# Substitutions in a minibinder against a baseplate J/gp47 family protein

The target was a baseplate J/gp47 family protein from Clostridioides, and the sequence used may represent just one domain.

Target sequence: MQNYKDEVNKIQDVGGVKVYPVWDGGGTVKLVIINSNFKVPSEDLVNLVQEEIDPIGHQGQGLGLAPIGHRVTVEGVTSTTINISAEITYKNGYTWENIKSIAEEAIDDYLNELNMSWEDEENLIVRISQIETRLLSIDGVLDIVNTMINEVKSNLTIDSNSTVVRGEVVG

Starting binder, 78 residues: SEEEERREAIREARRELRKDFREQRKEFKKAMNGYEEQYDNGNIDREEFRKITKKEYEEYKKIYRAPPRIYKELKKLL

The site centred on helical target residues, including E113, M116, S129, T133 and R134, along with loop residues such as R127 and strand residues such as D143. The binder addressed it with two helices. All structures and binding outcomes here were predicted by computation, not measured. In each round, a script made substitutions in the running best, initially the starting binder.

## Round 1: M32N

With M32N, the binder was predicted to fall far behind the running best. M32, in helix 1, had packed against target T133, whereas the shorter, polar asparagine only grazed target Q130. The binder shifted, gaining contacts with target Q12, G15 and F38 but losing packing on M116, R127 and S129. Methionine probably helped seat the helix, and it was retained.

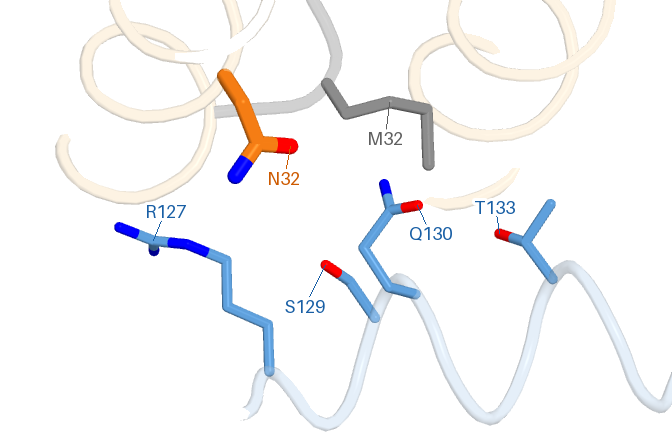
M32N near target Q130 and T133, with the old side chain gray, the new one orange and target residues blue. The close-ups each come from a single predicted structure, whose polar contacts are dashed; the text follows the consensus of the predictions, so the two can differ.

## Round 2: R22A

For R22A, computed binding was essentially unaltered. Alanine removed a salt bridge from helix 1 to target D120 and made no lasting contact of its own. That charge pair apparently contributed little, and the running best stood.

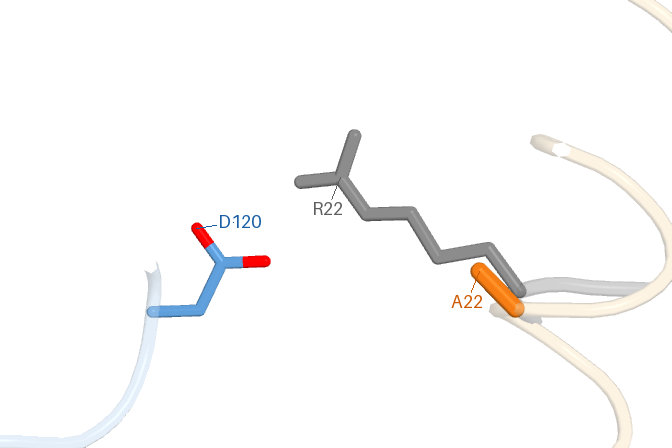
R22A beside target D120.

## Round 3: M32L

M32L was very harmful to predicted binding. Methionine had rested on target T133, but with leucine no reliable binding arrangement emerged. Since both a polar and a hydrophobic replacement fared badly, the position probably depended on methionine's flexible, unbranched reach.

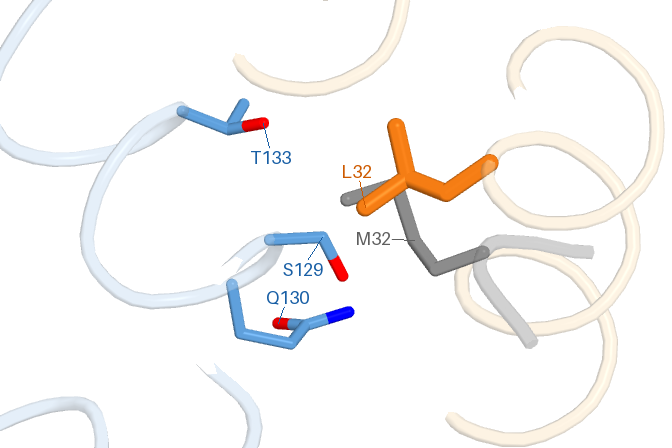
M32L with target S129, Q130 and T133.

## Round 4: F49L

F49L brought a large predicted impairment and was discarded. The phenylalanine in helix 2 had packed against target S129, a contact the smaller leucine did not sustain. Binder T53 settled against target T133, but binder F28 lost target Q130, suggesting that the ring also supported nearby packing.

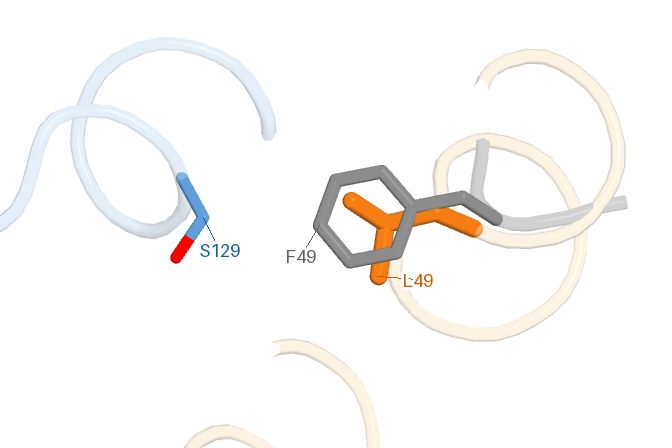
F49L beside target S129.

## Round 5: R65A

The R65A variant was predicted roughly to match the running best and did not replace it. The helix 2 arginine had paired with target D109, while alanine had no stable partner. Exposed salt bridges often yield little because water competes for both charges, which may have applied here.

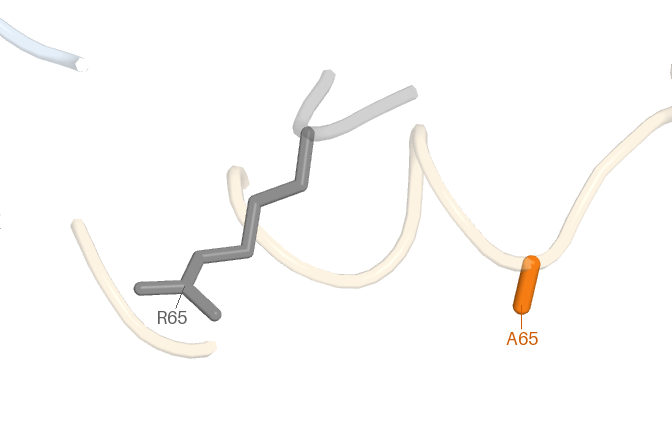
R65A, with the old binder overlaid on the new pose and no target residue close enough to draw.

## Round 6: T53Y and Y57W

For T53Y with Y57W, computed binding was far weaker. In helix 2, T53 had only brushed target T133, while Y57 lay across target T133, R134 and S137. The variant had no dependable placement. Enlarging residues one turn apart may have crowded the interface, although neither could be blamed individually.

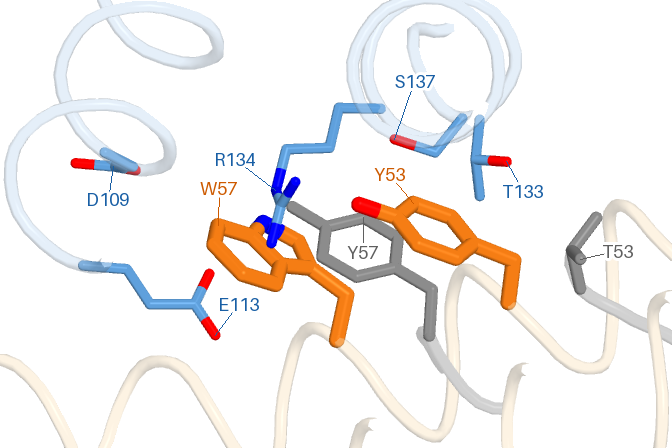
T53Y and Y57W with target residues including T133, R134 and S137.

## Round 7: E36K and Y57R

Together, E36K and Y57R severely harmed predicted binding. E36, in helix 1, had formed a salt bridge with target R127 and hydrogen bonds to target S129 and N155. Lysine reversed its charge, while arginine replaced the ring that had packed on target R134. No convincing complex emerged, possibly because both new positive charges faced target arginines.

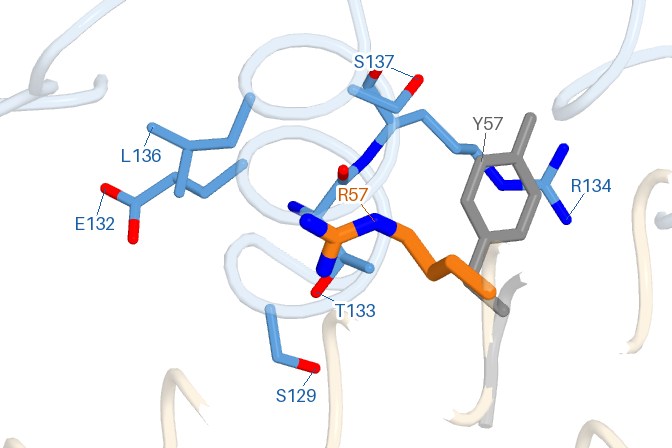
Y57R near target T133, R134 and S137, with the variant overlaid on the earlier design's pose.

## Round 8: K26R

K26R made no appreciable difference to predicted binding and was not kept. Both side chains made only glancing contact with target D120 from helix 1, so the exchange preserved the charge without adding an interaction.

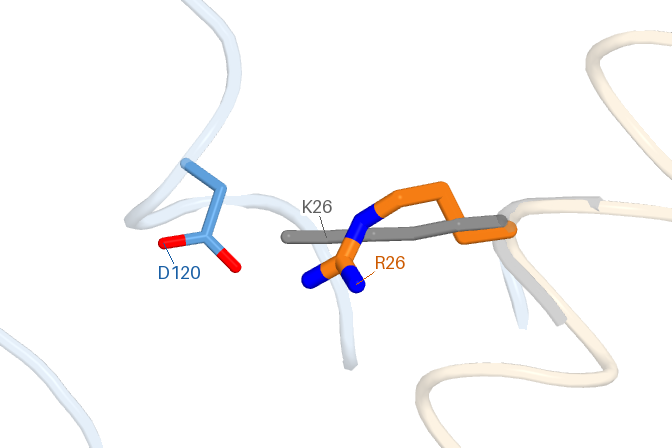
K26R beside target D120.

## Round 9: K29R and E36Y

With K29R and E36Y, the running best was predicted to remain much the better binder. Arginine retained the charge with which K29, in helix 1, had paired with target E121. Tyrosine, however, put a bulky neutral ring where glutamate had engaged target R127, S129 and N155. The binder could not be placed reliably, and the two effects were not separated.

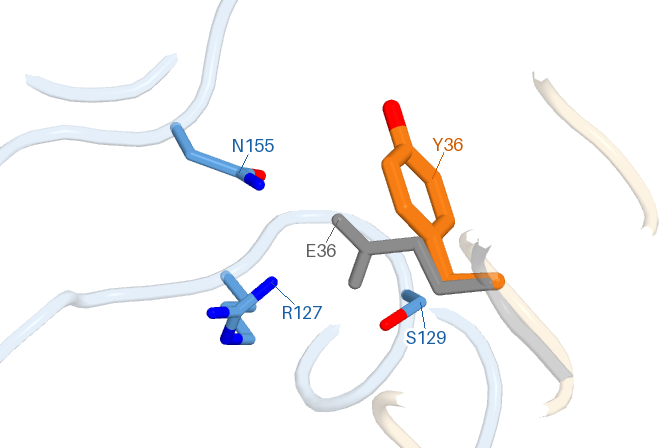
E36Y near target R127, S129 and N155, with the variant overlaid on the earlier design's pose.

## Round 10: E36M

For E36M alone, computed binding was far weaker. Methionine offered similar length but no carboxylate to pair with target R127 or accept hydrogen bonds from S129 and N155. No well-defined complex remained, suggesting that packing could not replace this polar network.

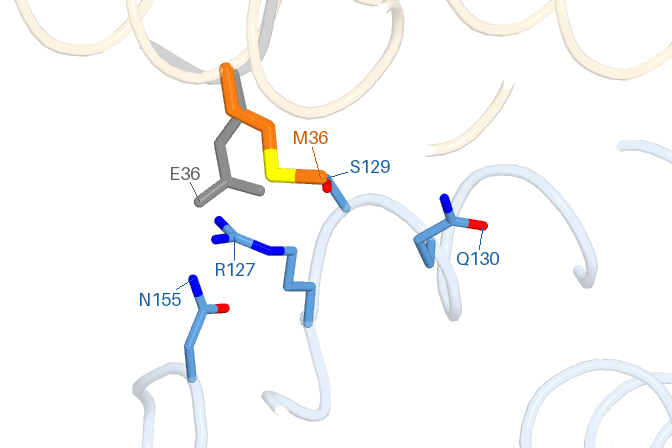
E36M near target R127, S129 and N155, with the variant overlaid on the earlier design's pose.

## Round 11: R65N

For predicted binding, R65N was of little consequence. Like alanine, asparagine gave up the salt bridge to target D109 and found no regular partner. The bridge again appeared dispensable, though arginine stayed in the running best.

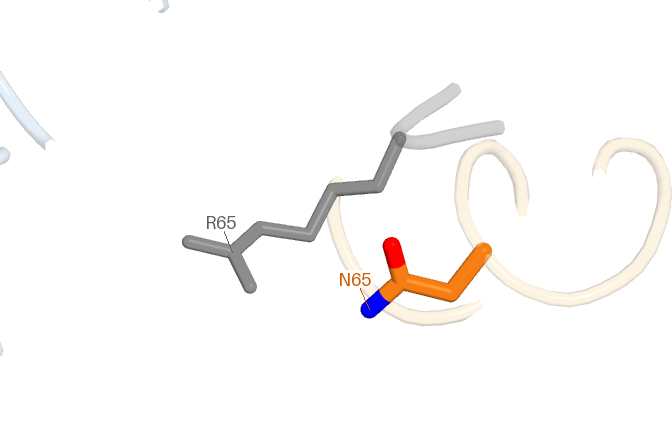
R65N, with the old binder overlaid on the new pose and no target residue within drawing range.

## Round 12: Y57M and K61D

Y57M with K61D brought a large predicted impairment. Methionine removed the ring covering target T133, R134 and S137, and aspartate reversed the charge of a helix 2 lysine that had skimmed S137. The binder's placement became uncertain. Loss of the ring was a plausible cause, but Y57 was never changed alone.

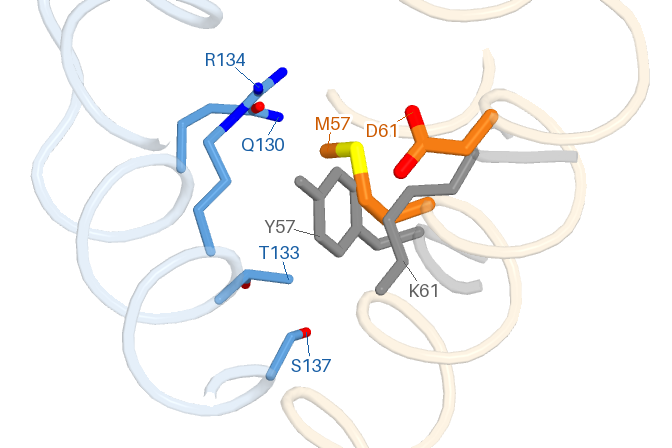
Y57M and K61D with target Q130, T133, R134 and S137.

## Round 13: E36S

The E36S variant was predicted to trail the running best by a wide margin. Serine could form hydrogen bonds but lacked the reach and charge with which glutamate had engaged target R127, S129 and N155. As with every replacement here, no trustworthy arrangement was found, pointing to a need for the carboxylate.

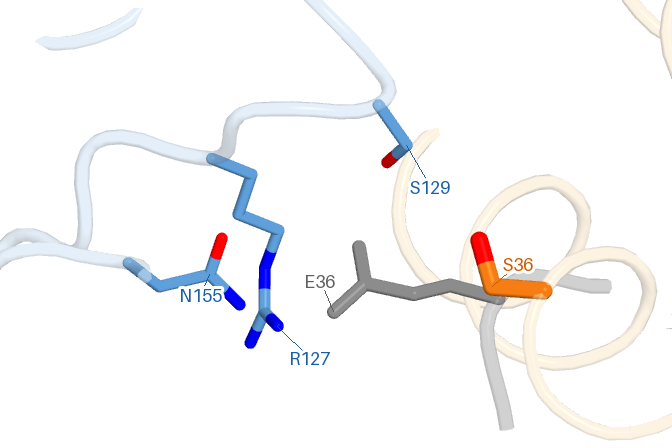
Binder E36S with target R127, S129 and N155.

## Round 14: N33R and P68Q

For N33R with P68Q, computed binding was tighter, and the variant became the running best. In helix 1, N33 had hydrogen-bonded to and packed against target R127. Arginine kept the packing but brought like charges together. In helix 2, P68 had made no persistent contact, and glutamine only brushed target M116.

The binder shifted, bringing its R11 onto target Q12 and its R18 onto target G15. Meanwhile, binder R22, R25 and E36 lost their respective contacts with target D120, M116 and N155. The local contacts did not explain the gain. Removing proline may have regularized helix 2, but neither substitution was tested alone.

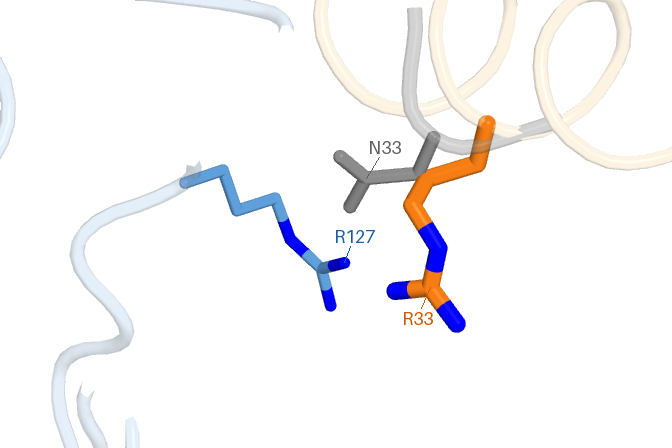
N33R beside target R127.

## Round 15: R25F

R25F benefited predicted binding and was carried forward. In the shifted complex, this helix 1 arginine had packed on target E113 and L114, with a salt bridge and backbone hydrogen bond to E113, but it also lay near the positive target R134. Phenylalanine packed on E113, L114 and S117. Relief of repulsion and a broad nonpolar surface probably outweighed the lost polar bonds.

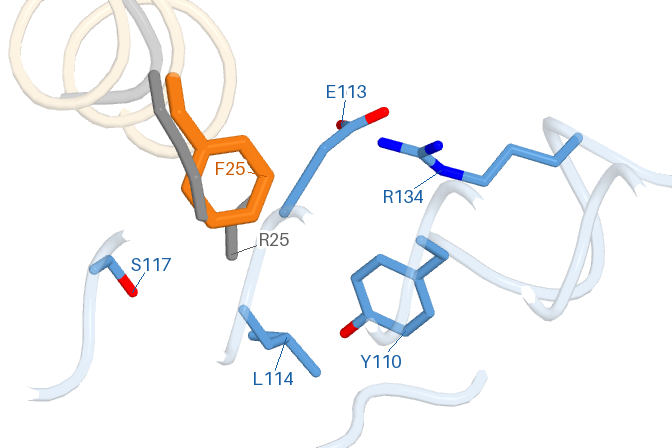
R25F among target Y110, E113, L114, S117 and R134.

## Round 16: T53A

T53A left predicted binding about level and was not adopted. Alanine packed on target T133, which threonine had only grazed. Binder R18 gained hydrogen bonds to target N9 and V14, and binder F49 regained target S129. Binder R22 and E36 lost packing on target E119 and S129, respectively, so the changes may have cancelled.

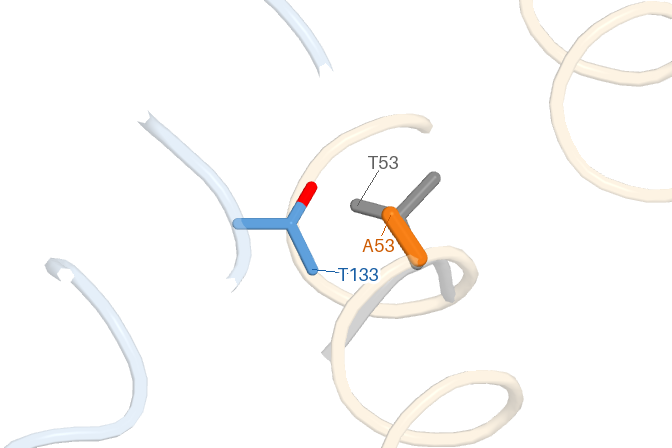
T53A beside target T133.

## Round 17: R22Y and R50I

With R22Y and R50I, the running best was predicted to remain the better binder. R22 had by now paired with target E119 and hydrogen-bonded to the backbone of G15 and M116. Tyrosine instead packed on target S117, D120 and E121, hydrogen-bonding to E121.

In helix 2, isoleucine preserved R50's packing on target L136 but lost its salt bridges to E132 and D143 and its hydrogen bond to the I144 backbone. Contacts also rearranged around target K10, Q12 and G15. Losing R50's network was a plausible cause, although R22 had been shown to be dispensable only before the shift.

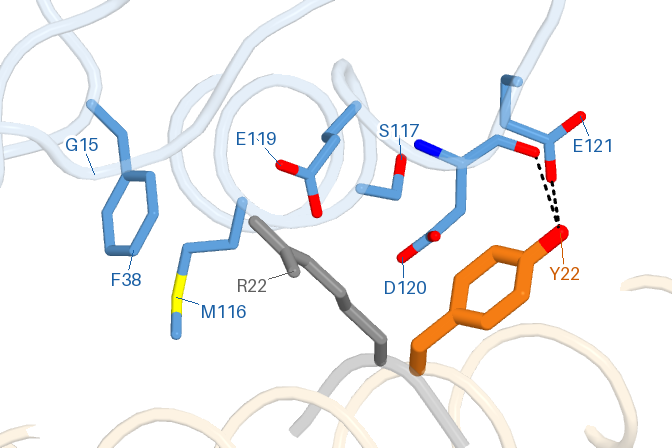
R22Y among target residues including G15, M116, E119 and E121.

## The final design

The best design overall came from round 15 and carried R25F, N33R and P68Q. It was predicted to bind far better than the start, with a confidently modelled interface.

Final sequence: SEEEERREAIREARRELRKDFREQFKEFKKAMRGYEEQYDNGNIDREEFRKITKKEYEEYKKIYRAPQRIYKELKKLL

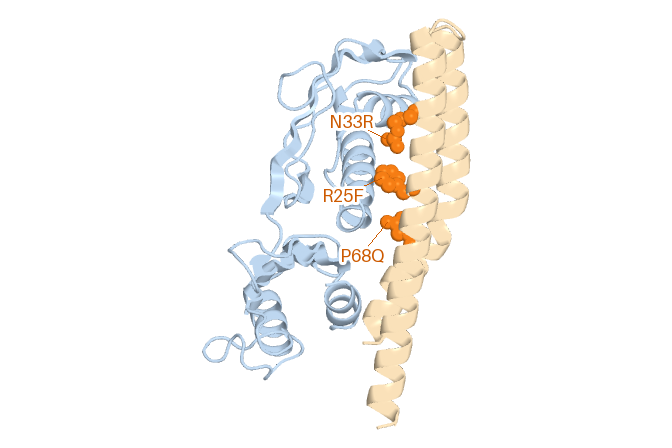
The final complex, with the target pale blue, the binder pale orange and side chains differing from the start as orange spheres.

## What this target wants from a binder

The predictions favored methionine at binder position 32 against target T133, glutamate at 36 near target R127 and S129, and phenylalanine at 25 against target E113, L114 and S117. Phenylalanine was also preferred to leucine at 49, although it made no steady target contact in the final complex.

Evidence from paired substitutions, necessarily less direct, favored keeping binder Y57 across target T133, R134 and S137, and binder R50 beside target E132 and D143. Binder R33 and Q68 were supported only as a pair. Binder positions 26 and 65 tolerated the changes tried, as did 53 when made smaller.

The predictions argued against shortening or branching the side chain at 32, removing the carboxylate at 36, enlarging 53 and 57 together, and placing a positive charge at 25, close to target R134.